Reading a minibinder interface on a Vibrio C1q domain-containing protein

The surface covered by this binder consists of a helix with an exposed, largely hydrophobic face, a neighbouring strand and the loops around them. It belongs to a C1q domain-containing protein from Vibrio, and the sequence shown may be just one domain of it. The partner is a helical minibinder of 63 residues. All structures here are computed, and every outcome rests on a prediction about the interface rather than a measured affinity.

Target sequence: MLTSFQSFAAPGWSGKSKISSIYALNETQALVKLASFRNPHNCEVNSSGDIILNPLTNKTWFTILLSAHMAGKEVDIWVNASCDKTHWVGPTFATIGHVRIF

Starting binder: MFKKREEFISEVAKELKKIKNPEIRRRALTALSTILENLGDDADEELYELIIETVRKYVKESN

The target helix presents K59, F62, T63, L66, H69, M70 and A71. The strand contributes S21, I22 and Y23, and loops supply E27, P55 and L56. The binder meets them mainly with its second and third helices. Each trial mutates the parent sequence, meaning the best design so far, and is compared with it. Mutations always refer to binder residues.

1. Would the L50F variant bind the target more weakly than the parent sequence, or more strongly? Much more weakly, the prediction says. L50, on the binder's third helix, rests against the target's K59, F62 and T63. With phenylalanine there, the binder has no reliable modelled placement, so its new contacts cannot be read. Both side chains are hydrophobic, which suggests a problem of shape: a broad, rigid ring may not fit where a branched leucine does.

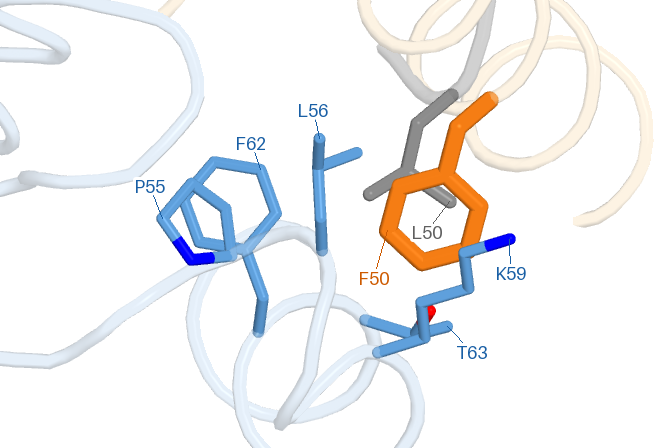
L50F beside target residues P55, L56, K59, F62 and T63, with the old side chain in gray, the new one in orange and the target's residues in blue. The close-ups each come from a single predicted structure, whose polar contacts are dashed; the text follows the consensus of the predictions, so the two can differ.

2. How does R27F alter the way the binder recognises the target? Predicted recognition worsens sharply. R27, on the binder's second helix, lies against the target's M70 and A71, and the variant's docking is uncertain. Those hydrophobic neighbours might seem to invite a ring. Arginine, however, offers a long, flexible stem that can lie along them while its charged tip stays near water, and phenylalanine probably cannot imitate this.

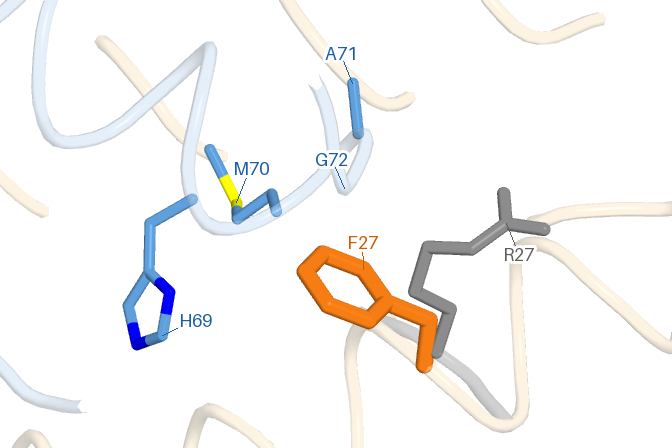
R27F, laid onto the earlier design's pose, near target residues H69, M70, A71 and G72.

3. Should L39E/D44L be a priority when choosing which binders to make? No, predicted binding falls steeply. Both positions lie in the loop between the binder's second and third helices. L39 only grazes the target's A24, while D44 touches the target's E27, placing like charges close together. Removing that repulsion sounds helpful, but the pair also adds a new acid nearby, and the resulting complex is too uncertain to interpret. Either mutation could be responsible.

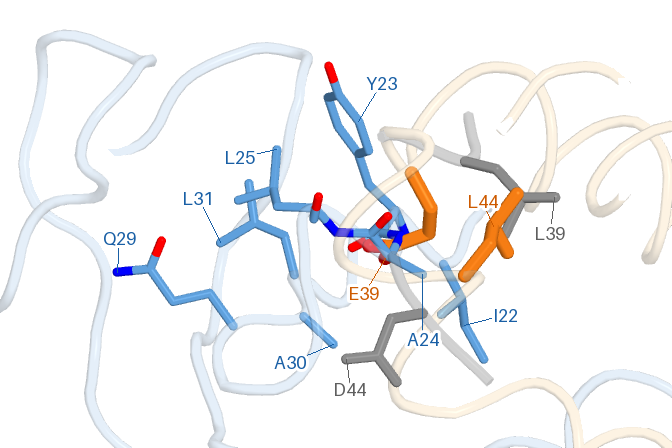
L39E/D44L, laid onto the earlier design's pose, with target residues including I22, Y23, A24 and L25.

4. Will N38H let the binder engage the target more strongly? No, it is predicted to engage far less strongly. N38, late in the binder's second helix, sits against Y23 of the target strand. Histidine could in principle stack with a tyrosine, yet the variant finds no convincing position on the target. The compact amide may suit this spot better than a bulkier ring.

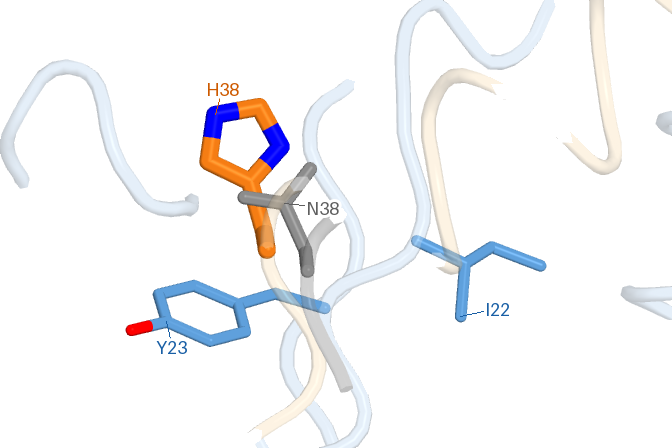
N38H, laid onto the earlier design's pose, next to target residues I22 and Y23.

5. Imagine a binder that differs from the parent sequence only by G40N/L50F. How would its affinity compare? The expected affinity is much lower. G40, in the binder's loop, brushes the target's A24 and L25, and L50 lies against the target's K59, F62 and T63. No dependable arrangement emerges after the change. Since L50F was already damaging alone, the result shows only that G40N does not rescue it.

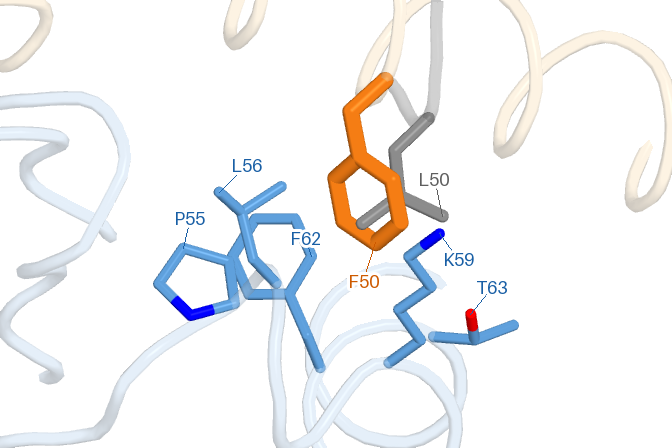
The L50F mutation of this pair, with target residues P55, L56, K59, F62 and T63.

6. Would the L36I variant bind more weakly or more strongly? More strongly, according to the prediction. Position 36, on the binder's second helix, makes no lasting contact with the target as either leucine or isoleucine. Elsewhere, a hydrogen bond from the backbone of the binder's A31 to the target's H69 disappears. The contacts do not explain the gain, although a shift in the binder's internal packing is possible. L36I joins the parent sequence.

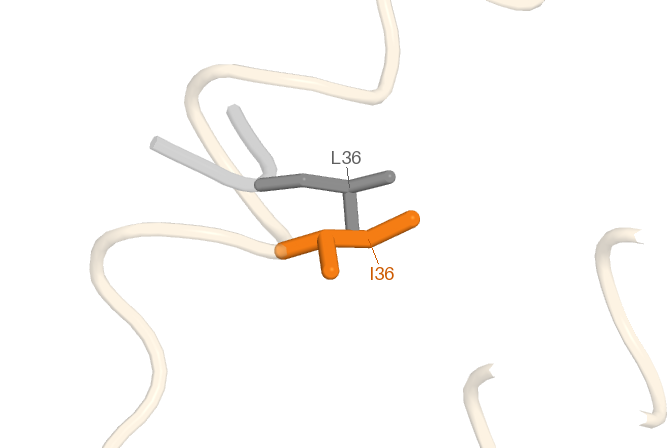
L36I, with no target residue close enough to be drawn.

7. How does R27Q affect recognition of the target? In the model, recognition becomes much worse. The binder's R27 now reaches across the target's M70, A71 and G72, where the helix gives way to a loop. With glutamine, the binding geometry becomes doubtful. Glutamine is polar and flexible but shorter and uncharged, so together with R27F this points to a need for arginine's reach, its charge or both.

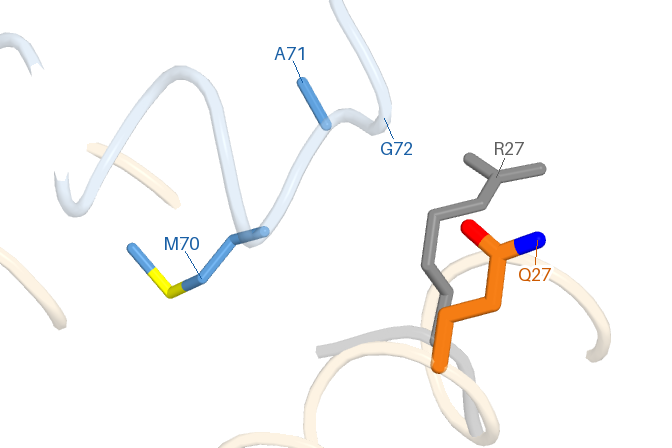
R27Q, laid onto the earlier design's pose, beside target residues M70, A71 and G72.

8. Does I35V/L50F deserve priority among the binders to make? No, computed binding drops a long way. I35, on the binder's second helix, spans I22 of the target strand and L66 of the target helix. Valine shortens that side chain, while phenylalanine again enlarges the one facing the target's K59, F62 and T63. The variant cannot be placed with any certainty. L50F could account for this alone, leaving the effect of I35V unknown.

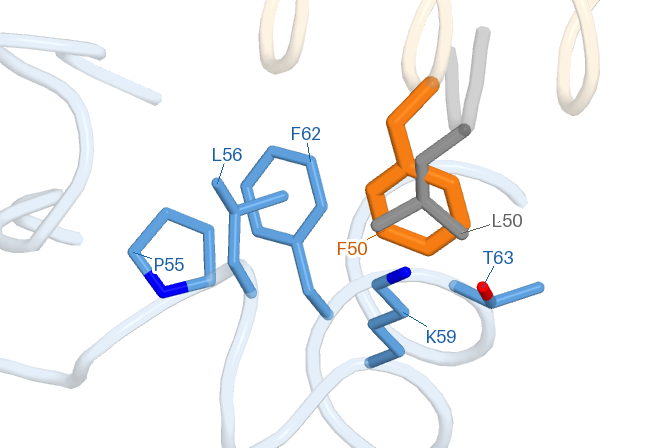
The L50F mutation of this pair, shown against target residues P55, L56, K59, F62 and T63.

9. Will A31Y/I35F let the binder engage the target more strongly? No, modelled engagement is far weaker. On the binder's second helix, A31 sits close against the target's H69 and M70, and I35, one turn along, touches the target's I22 and L66. The pair puts large rings at both positions, and no trustworthy complex results. Crowding is a plausible cause, but this trial alone cannot say which ring is responsible.

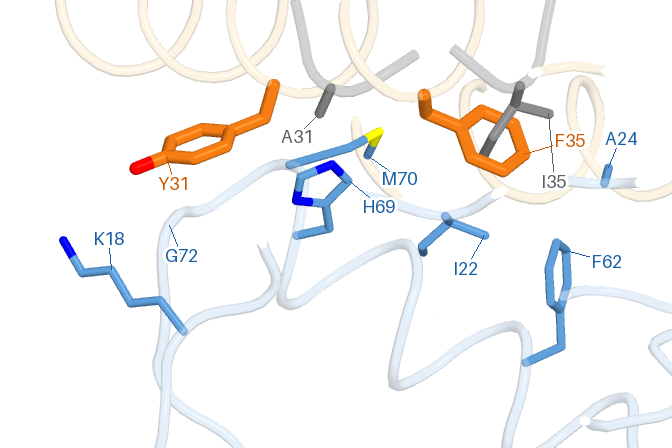
A31Y/I35F among target residues including I22, A24, F62, H69 and M70.

10. Suppose the only difference from the parent sequence is T34G/I51R. How would affinity compare? It is predicted to be much lower. T34, on the binder's second helix, touches the target's Y23 in this parent sequence, and I51, on the third, meets the target's F62 and L66. The variant's position is left unresolved. Glycine removes a side chain and tends to destabilise helices, while arginine brings a charge to a hydrophobic patch. Either could hurt, and their effects cannot be separated.

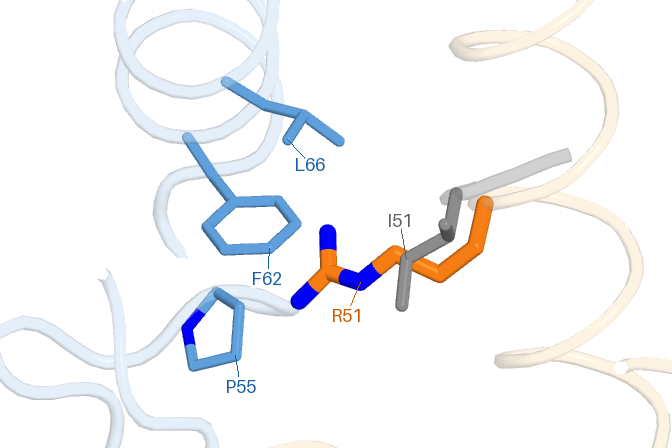
The I51R mutation of this pair, laid onto the earlier design's pose, near target residues P55, F62 and L66.

11. Would I35F alone bind the target more weakly or more strongly? The prediction is stronger binding. Where isoleucine touched the target's I22 and L66, phenylalanine contacts I22, Y23, A24, A30 and F62, and its backbone forms a hydrogen bond with that of I22. The binder's D44 also trades its packing against the target's E27 for a hydrogen bond involving the backbone. The ring appears to fill space between the target's strand and helix. This implicates A31Y, alone or in combination, in the result of trial 9. I35F is carried forward.

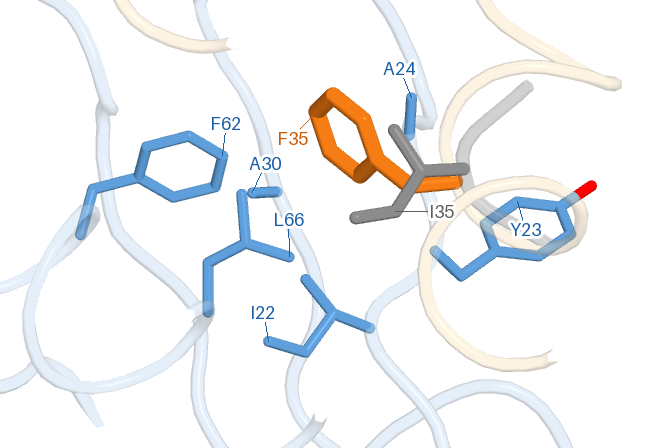
I35F with target residues I22, Y23, A24, A30, F62 and L66.

12. How does T34Q/Y58F change recognition of the target? Predicted recognition improves. The binder's T34 now only skims the target's S21 and I22. The longer glutamine lies against S21 and forms hydrogen bonds with H69 and the backbone of S20, linking strand and helix. On the binder's third helix, Y58F gives up a hydrogen bond to the backbone of the target's M70 but keeps the ring against M70 and A71. The binder's F35 loses its backbone bond to the target's I22 and its contact with A30. The glutamine's new bonds are an appealing explanation, but neither mutation is tested alone. Both enter the parent sequence.

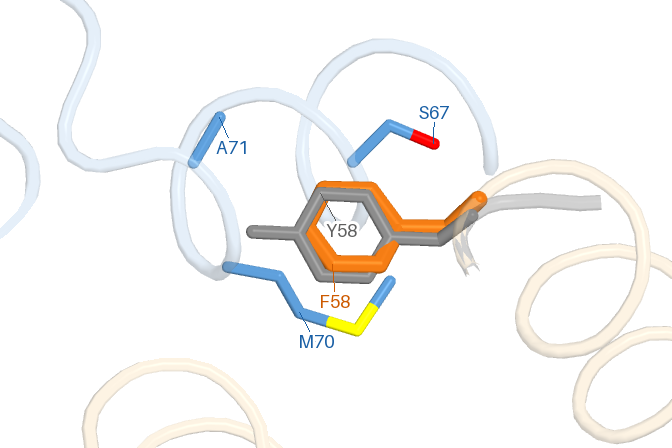
The Y58F mutation of this pair, beside target residues S67, M70 and A71.

13. Should L32P go near the top of the binders to make? No, expected binding falls heavily. L32, on the binder's second helix, covers the target's L66 and M70, whereas proline keeps only M70. The binder's F35 regains the target's A30, but Q34 loses its hydrogen bonds to the target's S20 and H69. Proline lacks the backbone hydrogen that a helix needs, so local distortion probably disturbs its neighbours too.

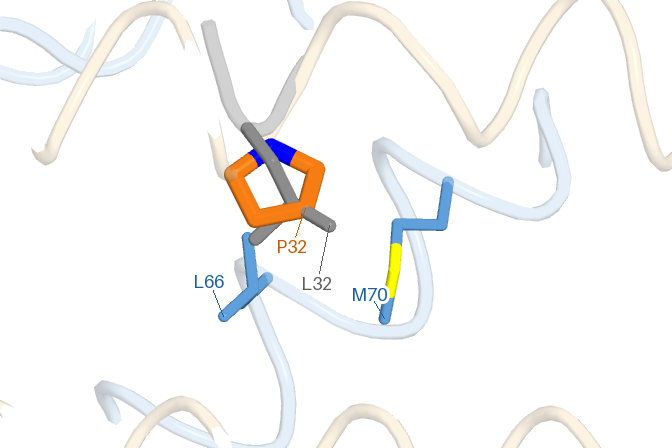
L32P next to target residues L66 and M70.

14. Will Y48L let the binder engage the target more strongly? No, about as strongly, by prediction. Position 48 is on the binder's third helix, and neither tyrosine nor leucine there touches the target consistently. That fits an unchanged result, although L36I shows that positions outside the interface are not always neutral. The parent sequence keeps Y48.

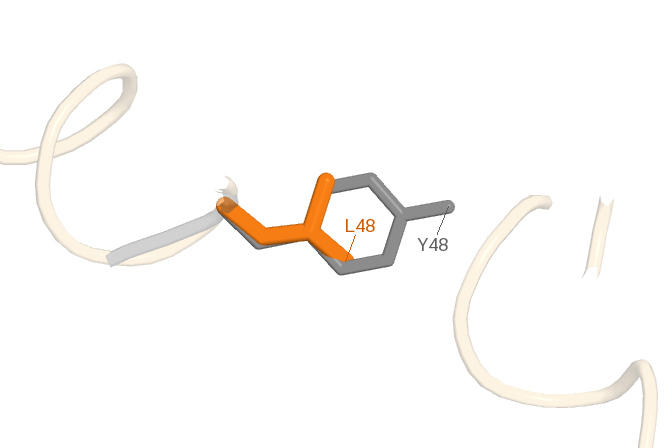
Y48L, with no target residue near enough to appear.

15. Picture the parent sequence with only T54Y changed. How would its affinity compare? Computed affinity is far lower. T54, on the binder's third helix, nestles against the target's T63 and L66. Tyrosine retains T63 but loses L66, and the binder's D44 comes back against the like-charged E27 of the target. The ring is probably too large to sit where threonine does, so the bigger side chain ends up with a poorer fit.

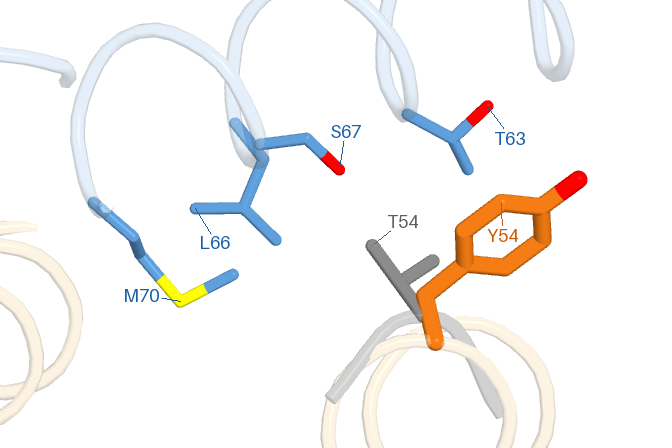
T54Y with target residues T63, L66, S67 and M70.

16. Would the R27T variant bind more weakly or more strongly? Far more weakly, in the model. In this parent sequence, the binder's R27 lies along the target's M70, A71 and G72 and forms a hydrogen bond with the backbone of A71. Threonine makes only glancing contact with the target's H69 through G72, and the bond is gone. As with phenylalanine and glutamine, a shorter, uncharged side chain seems unable to do arginine's job.

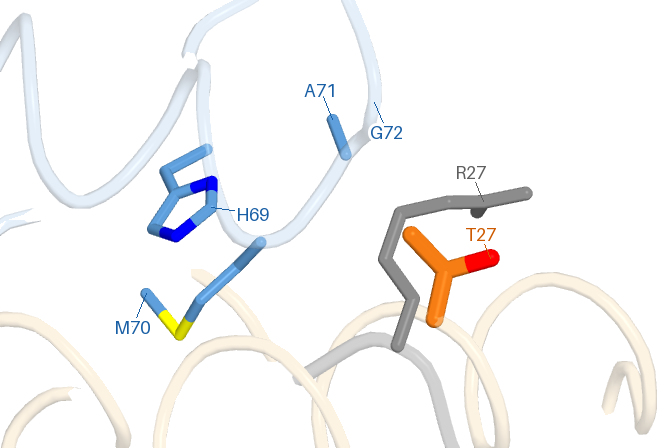
R27T near target residues H69, M70, A71 and G72.

The best design overall is the one from trial 12, carrying T34Q/I35F/L36I/Y58F. It is predicted to bind far better than the starting binder, and its interface is modelled with confidence.

Final binder: MFKKREEFISEVAKELKKIKNPEIRRRALTALSQFIENLGDDADEELYELIIETVRKFVKESN

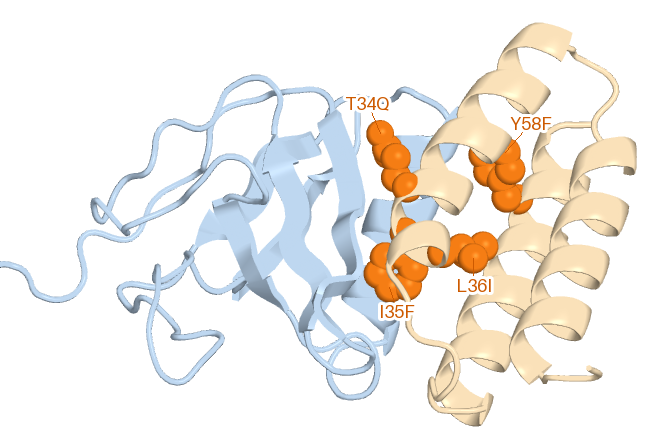
The whole final complex, with the target in pale blue, the binder in pale orange and the side chains that differ from the start as orange spheres.

Along the target helix, the predictions favor close-fitting side chains of modest size. The binder's L50 covers the target's K59, F62 and T63, while T54 and L32 meet L66. The target's M70 is surrounded by the binder's R27, A28, A31, L32 and F58. Position 27 prefers arginine to every replacement tried, and position 58 carries a ring that can do without a hydroxyl, at least alongside Q34.

Toward the target strand, the predictions favor phenylalanine at binder position 35, reaching the target's I22, Y23, A24 and F62. Beside it, the best design has a polar Q34 bonded to the target's S20 and H69, and a compact N38 against Y23. At the loop end, the binder's L39 and L47 touch the target's E27, and its E46 forms a salt bridge with the target's K59, though none of these is tested alone. Isoleucine is favored at binder position 36 for reasons the contacts do not reveal.

The predictions argue against the rings tried at binder positions 27, 38, 50 and 54, and against proline at 32. Tyrosine at 31 is also suspect, while L39E/D44L and T34G/I51R are disfavored only as pairs. On this surface, added bulk is predicted to help where there seems to be room between strand and helix, and to hurt where the binder already lies close against the target helix.